# A nanobody against a histidine phosphatase family protein

A tyrosine on a β-strand was the most distinctive residue of this site, offering an aromatic ring, a hydroxyl group and an accessible stretch of backbone. The target was a histidine phosphatase family protein, and the binder was a nanobody (VHH). All structures and outcomes described here were computed predictions, not laboratory measurements.

Target sequence: MRLILVRHGETEENVAEIIQGQIHGRLTKRGLEQVRKLALRLKDEEIDVIFSSDLLRAKITALEIAKYHKQTPLYYSADFRERSYGVFEGKPVRYYLKVREAKGGSRESFVPEGGESFVQVMERANKVLNKIFKDYKGRCVLVVAHGGFNKALLGVLLKLPPSEAINLEQANACINIIQVADNAQHKVHVINSIEHL

Starting nanobody: EVQLVESGGGLVQPGGSLRLSCTASGMTLKDYIMGWYRQAPGNQRELAATINNGGSTNYADSVKGRFTISRDKNTVYLQMNSLKPEDTAVYYCHLELLLSSTLSPAYWGQGTQVTVSS

Structure prediction before any mutation:
Amino acid sequence: MRLILVRHGETEENVAEIIQGQIHGRLTKRGLEQVRKLALRLKDEEIDVIFSSDLLRAKITALEIAKYHKQTPLYYSADFRERSYGVFEGKPVRYYLKVREAKGGSRESFVPEGGESFVQVMERANKVLNKIFKDYKGRCVLVVAHGGFNKALLGVLLKLPPSEAINLEQANACINIIQVADNAQHKVHVINSIEHL
Amino acid sequence: EVQLVESGGGLVQPGGSLRLSCTASGMTLKDYIMGWYRQAPGNQRELAATINNGGSTNYADSVKGRFTISRDKNTVYLQMNSLKPEDTAVYYCHLELLLSSTLSPAYWGQGTQVTVSS
Repeated sequence: MRLILVRHGETEENVAEIIQGQIHGRLTKRGLEQVRKLALRLKDEEIDVIFSSDLLRAKITALEIAKYHKQTPLYYSADFRERSYGVFEGKPVRYYLKVREAKGGSRESFVPEGGESFVQVMERANKVLNKIFKDYKGRCVLVVAHGGFNKALLGVLLKLPPSEAINLEQANACINIIQVADNAQHKVHVINSIEHL
Repeated sequence: EVQLVESGGGLVQPGGSLRLSCTASGMTLKDYIMGWYRQAPGNQRELAATINNGGSTNYADSVKGRFTISRDKNTVYLQMNSLKPEDTAVYYCHLELLLSSTLSPAYWGQGTQVTVSS
């Protein structure tokens, strides 16, 4: 399976350093331009199916791509959502970091009240990867998702421990391309590419 | 095979009204979200209004009080009143099927142009 994994364009919450998690965000003007360039970069790819997070910022990104792939099936799923930050959603990143540091423990295992840890996002990402691979072996699959989710999925594919996976970089509107194989000998073609921007 | 058929776009003066309709054919709808997104020139496609199978509605802040979404079986209507030049956009019908699986198939109409100018 050829996996094309992308992150949504820049949001107002990204610029304001506000935790979005699973609340809906709004693309900036720059985010819209990023999404247009992303869609043009992918217009000539032979994509058999598009999966997107059901969060609005991902839906908007997927829709821009899909206008060049009019015959390609499009699905939304909560399985591709960003990490839930629970009670910290809508709060400044700085406030979240202060509370997390005060509680101690590892960054990747911290569970926000009403949310999920990064480790739990990796478990969710692994489960959805196995489902997609089973159904789309030998196909090209586009996934439109989020920074934290993409790090988690890449960590699963690269067999990284959660402590390393959480530190991967995923720029807004970046592209990752991986050949996913049965024997888990995945071939990475590109990670976190922004050459189209 | 699900198909969305849109109608009701056009040219109107500021303060005028238009009614969009969108009919989903090819299946009986059970659990769904249906409505319109709009895209002005140089802007992103944004939510305008949606309605689910239970009658719950959602509106963008920019259209609240002026637009009313309603449904009758497989047809969804958008009554657009007190239209402003800022409402000028292509309006795309959107359908999301809420199946028992975790995957929700999504469908789009071809778009209908709404132009508000004096």

Residues were numbered sequentially along each chain, not by an antibody scheme. That tyrosine was target Tyr76, and the nanobody's CDR3 loop ran alongside its strand. Binder Ser104 and Ala106 formed backbone hydrogen bonds with target Tyr76 and Leu74, respectively, while binder Leu103 rested against target Phe51 and Tyr75. Binder Glu96 formed a salt bridge with target Lys59, and framework residues met the nearby helices.

Each mutant was made from, and compared with, the best design so far, called the reference.

## CDR3 along the target strand

S104Y+P105R was predicted to bind much more tightly than the starting design. Binder Pro105 had touched target Tyr75, whereas Arg105 reached Pro73 as well, plausibly because its long side chain could lie across both rings. Binder Tyr104 kept the backbone hydrogen bond to target Tyr76 but lost the packing that serine had made there.

Elsewhere, binder Trp108 replaced His94 as a hydrogen-bond partner of target Tyr76, and binder Gln44 and Leu99 gained contacts with target Ile60 and Tyr75, respectively. Neither substitution could be credited alone. Both were carried forward in the new reference.

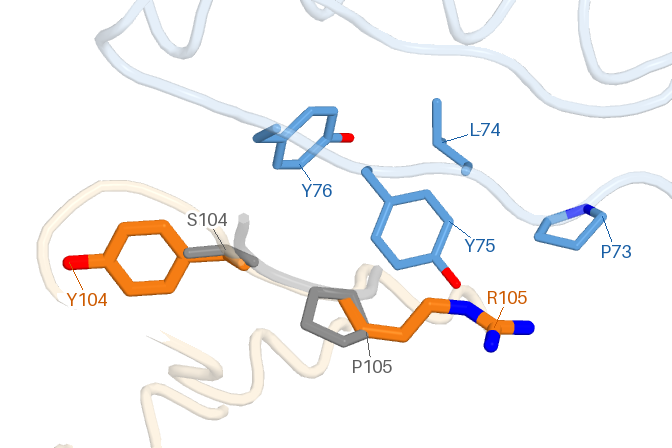
S104Y+P105R is shown with old side chains in gray, new ones in orange, and target Pro73, Leu74, Tyr75 and Tyr76 in blue. These views use one predicted model apiece and draw its polar contacts as dashes; the text counts only contacts that most of the models share.

For L99M+A106W, predicted binding was far weaker. Binder Leu99 had leaned on target Tyr75, and Ala106 had sat against target Leu74 and Tyr76 while pairing with the Leu74 backbone. The mutant could not be placed reliably on the target, so its contacts were unknown. An indole may have been too large where the backbones ran so close, although the methionine could also have contributed.

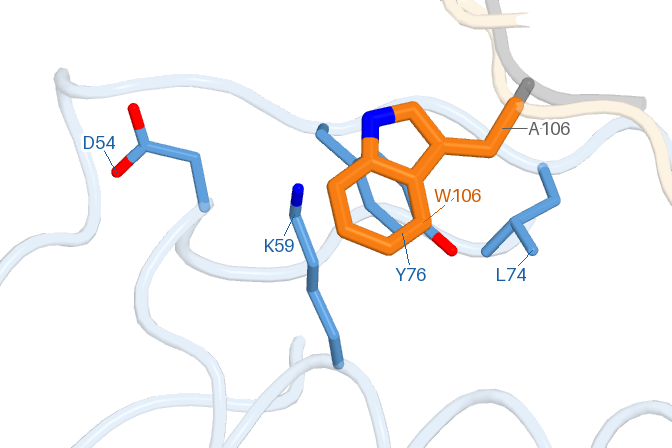
A106W is overlaid on the reference pose, near target Asp54, Lys59, Leu74 and Tyr76.

## CDR1 and the beginning of CDR3

D31T+L97E was expected to be a much weaker binder. Neither position 31 in CDR1 nor position 97 in CDR3 touched the target consistently, before or after substitution, so the contacts did not explain the result. Exchanging a leucine for a charged residue might have disturbed the loop's own packing.

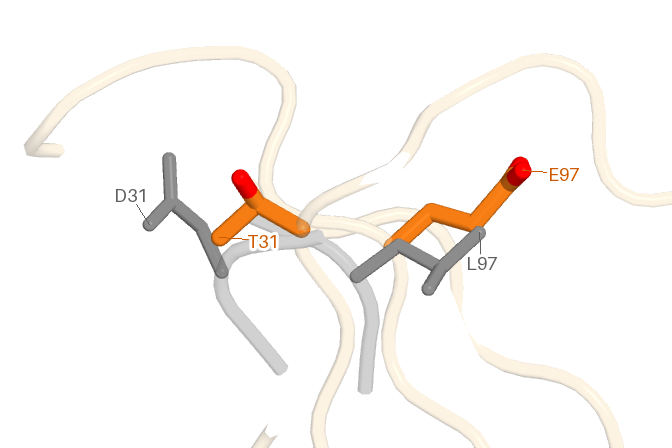
D31T+L97E is shown, with no target residue close enough to be drawn.

E96L+L99P was predicted to impair binding severely. Binder Glu96 had paired with target Lys59 and lain against Tyr76, while Leu99 had contacted target Tyr75. No dependable model of the new complex emerged. Leucine could not supply the charge for a salt bridge, and proline would have restricted the loop's backbone, so either substitution might have been responsible.

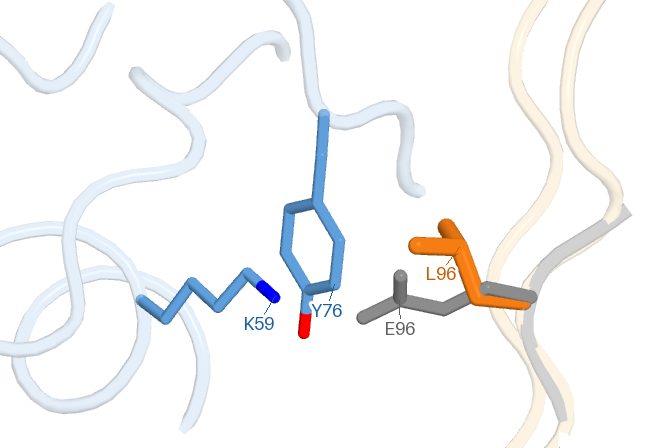
E96L is superimposed on the reference pose beside target Lys59 and Tyr76.

## CDR3 at the aromatic patch and the adjoining loop

L103D+Y104N was predicted to be highly damaging. In the reference, binder Leu103 covered target Phe51 and Tyr75, and Tyr104 paired with the backbone of target Tyr76. The mutant's position on the target was uncertain. A carboxylate would probably have paid heavily for shedding water against those aromatic rings, but its effect could not be separated from that of the asparagine.

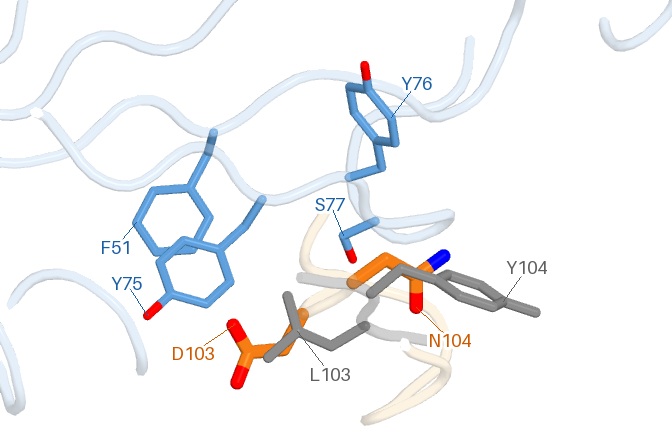
L103D+Y104N is laid onto the reference pose with target Phe51, Tyr75, Tyr76 and Ser77.

The single substitution T102E was predicted to make binding much weaker. Binder Thr102 had hydrogen-bonded through its backbone to target Ser77 and Ala78, and had also bonded to target Asp79. With glutamate, the binding geometry was unresolved. A likely reading was that a longer, negative side chain repelled Asp79 and disrupted a polar arrangement that suited a short hydroxyl-bearing residue.

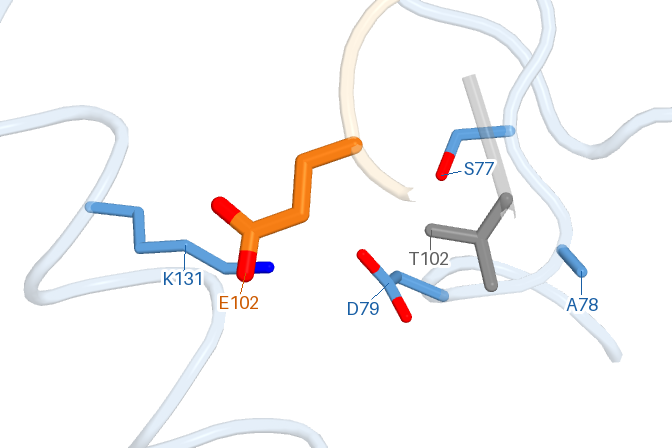
T102E is overlaid on the reference pose among target Ser77, Ala78, Asp79 and Lys131.

## CDR2

G55D was predicted to be tolerated, with binding about the same. Neither glycine nor aspartate at this CDR2 position made a lasting contact with the target, and the added charge presumably faced solvent. The substitution was not retained.

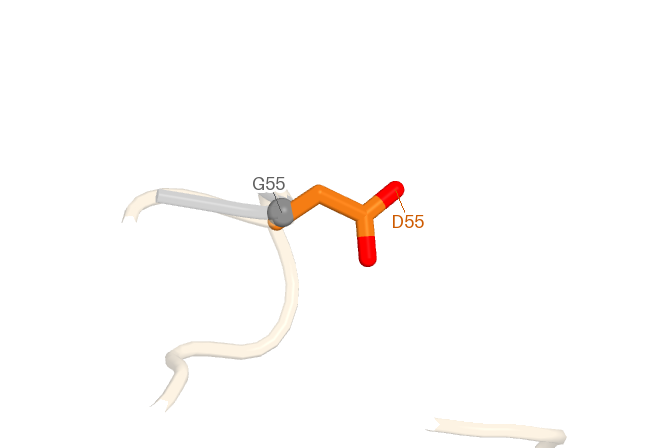
G55D is shown, with no target residue within drawing range.

## The leucines of CDR3 and their neighbors

L103I was predicted to bind more weakly. Binder Leu103 had reached both Phe51 and Tyr75 of the target, whereas isoleucine kept only Tyr75. Because these side chains shared the same size and hydrophobic character, the comparison pointed to shape: branching nearer the backbone apparently left isoleucine unable to span the patch.

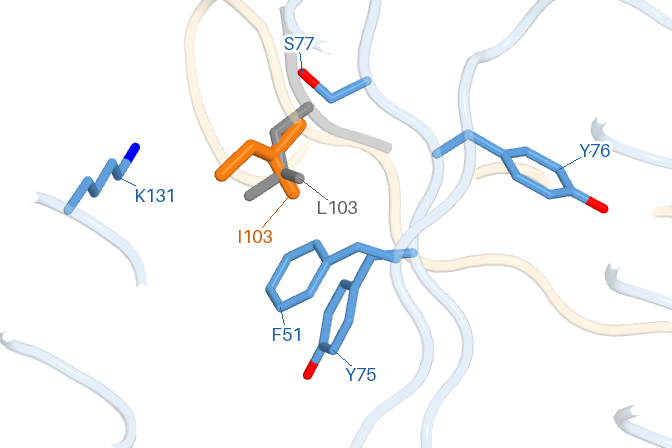
L103I is shown with target Phe51, Tyr75, Tyr76, Ser77 and Lys131.

L98K was predicted to improve binding, and it joined S104Y+P105R in the reference. Binder position 98 had no persistent target contact as either leucine or lysine, so no new interaction accounted for the gain. Lysine may have suited an exposed part of the loop better, or acted through longer-range electrostatics.

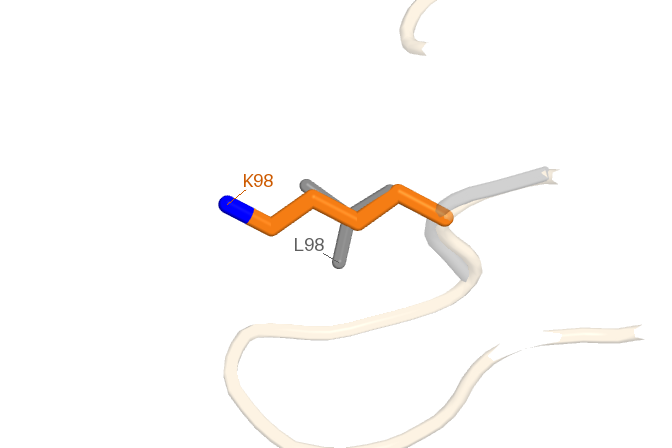
L98K is shown, with no target residue near enough to appear.

L103I+R105F was expected to be a far weaker binder than this new reference. Binder Leu103 and Arg105 had both contacted target Tyr75, with the leucine extending to Phe51 and the arginine to Pro73. The mutant yielded no trustworthy pose. Isoleucine had already been unfavorable alone and probably contributed again. The larger loss suggested a further cost from the rigid phenylalanine, though the reference had changed between the two comparisons.

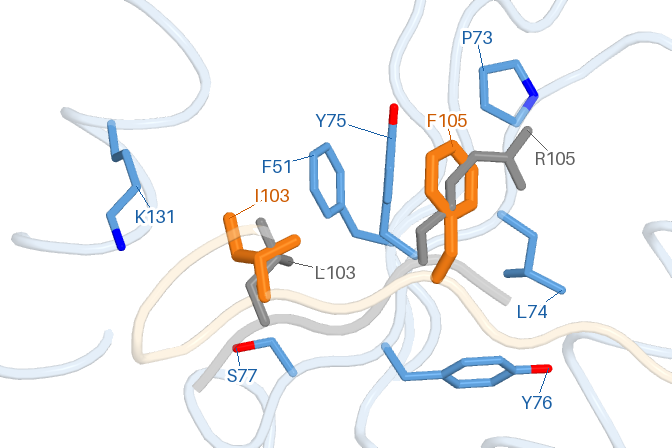
L103I+R105F is shown with target residues including Phe51, Pro73, Tyr75 and Tyr76.

## The margins of the interface

H94V+S101P was predicted to be advantageous, and both substitutions passed into the reference. Binder His94 had lain against target Tyr76, a contact that valine did not maintain, and position 101 had no regular target partner before or after. The contacts therefore offered no explanation. Valine might have favored the strand at the base of CDR3, or proline might have stiffened the loop, but neither was tested alone.

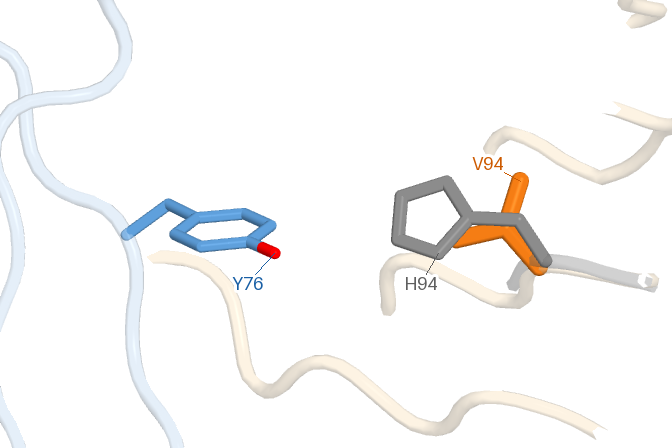
H94V is shown beside target Tyr76.

With D31T+K98S, predicted binding was much weaker. Neither binder position engaged the target steadily in either form, yet binder Thr102 lost its hydrogen bond to target Asp79, suggesting an indirect shift in CDR3. D31T had now appeared in two strongly unfavorable mutants, but always with a partner, and here that partner removed the favorable Lys98. The cause remained ambiguous.

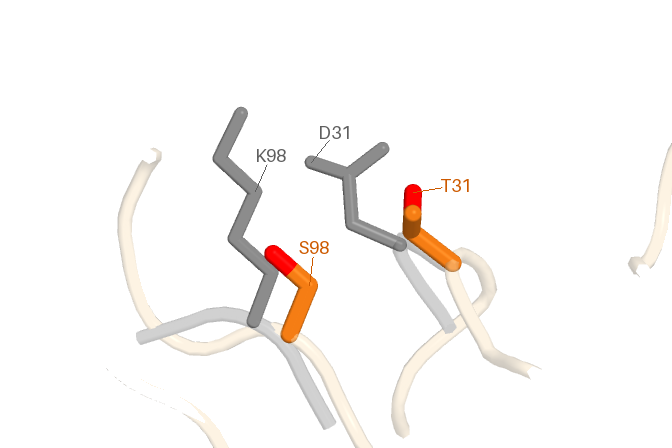
D31T+K98S is shown, with no target residue close enough to be included.

## Backbone pairing beside Tyr76

Y104G was predicted to bind far more weakly. Binder Gly104 preserved the backbone hydrogen bond with target Tyr76, and binder Thr102 even gained packing against target Ala78, so the contacts did not account for the loss. Glycine's flexibility may have made the extended, strand-like conformation more costly to hold. The lesson was that a residue bonding through its backbone could still depend on having a side chain.

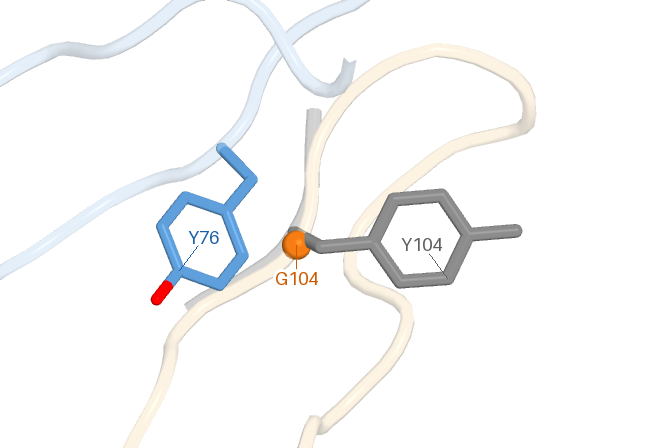
Y104G is shown next to target Tyr76.

R105Y+A106R was predicted to impair binding greatly. Binder Arg105 had stretched over target Pro73 and Tyr75, while Ala106 had fitted against target Leu74 and Tyr76 and bonded to the Leu74 backbone. New contacts could not be assigned with confidence. The result echoed the earlier mutants with an aromatic residue at 105 or a bulky one at 106, so crowding beside the strand was plausible, although neither change was isolated.

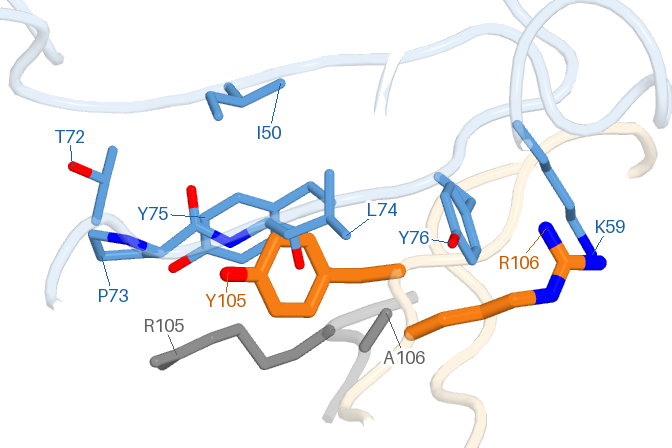
R105Y+A106R is laid onto the reference pose, with target residues including Lys59, Pro73, Leu74, Tyr75 and Tyr76.

Y104S+R105K was expected to be a weaker binder. Binder Ser104 maintained the backbone bond to target Tyr76, but Lys105 touched only target Tyr75 and no longer Pro73. Binder Thr102 gained contact with target Ala78 and lost its hydrogen bond to Asp79. Since lysine preserved the charge, arginine's reach or flat guanidinium group may have mattered, as may the loss of tyrosine. The penalty was smaller than for Y104G, consistent with serine restraining the backbone better than glycine.

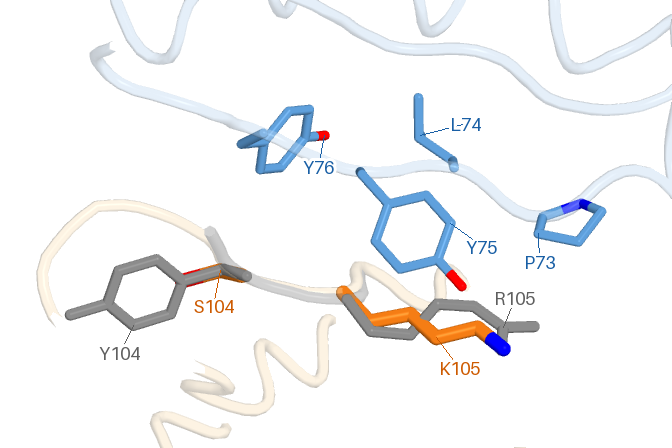
Y104S+R105K is shown with target Pro73, Leu74, Tyr75 and Tyr76.

## The whole interface

The best design carried H94V+L98K+S101P+S104Y+P105R. It was predicted to bind much more tightly than the starting nanobody, and its interface was modelled with confidence.

Final nanobody: EVQLVESGGGLVQPGGSLRLSCTASGMTLKDYIMGWYRQAPGNQRELAATINNGGSTNYADSVKGRFTISRDKNTVYLQMNSLKPEDTAVYYCVLELKLSPTLYRAYWGQGTQVTVSS

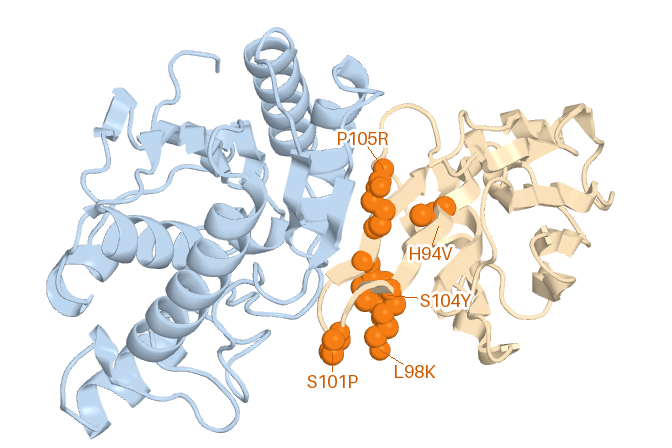
The final complex is shown with the target in pale blue, the binder in pale orange, and side chains that differ from the start as orange spheres.

The predictions favored a CDR3 that paired with the target strand through the backbones of binder positions 104 and 106. Around that pairing, they favored leucine at 103 to span target Phe51 and Tyr75, threonine at 102 beside target Asp79, and tyrosine over glycine at 104. Evidence from paired substitutions also supported arginine at 105 across target Pro73 and Tyr75, a small alanine at 106, and glutamate at 96 opposite target Lys59. Away from direct contact, binder Lys98 was preferred, as was Val94 together with Pro101.

The framework completed the modelled interface, although these positions were never varied. Binder Gln44 met target Arg26, Leu27 and Ile60, and binder Glu46 formed a salt bridge with target Arg26. Binder Arg45 and Trp108 lay against target Leu63, with Trp108 also hydrogen-bonding to target Tyr76.

The predictions most directly disfavored glutamate at binder position 102, isoleucine at 103 and glycine at 104. With less certainty, because the changes came in pairs, they also argued against a charge at 103, aromatic rings at 105, bulk at 106, and removal of the acidic side chain at 96.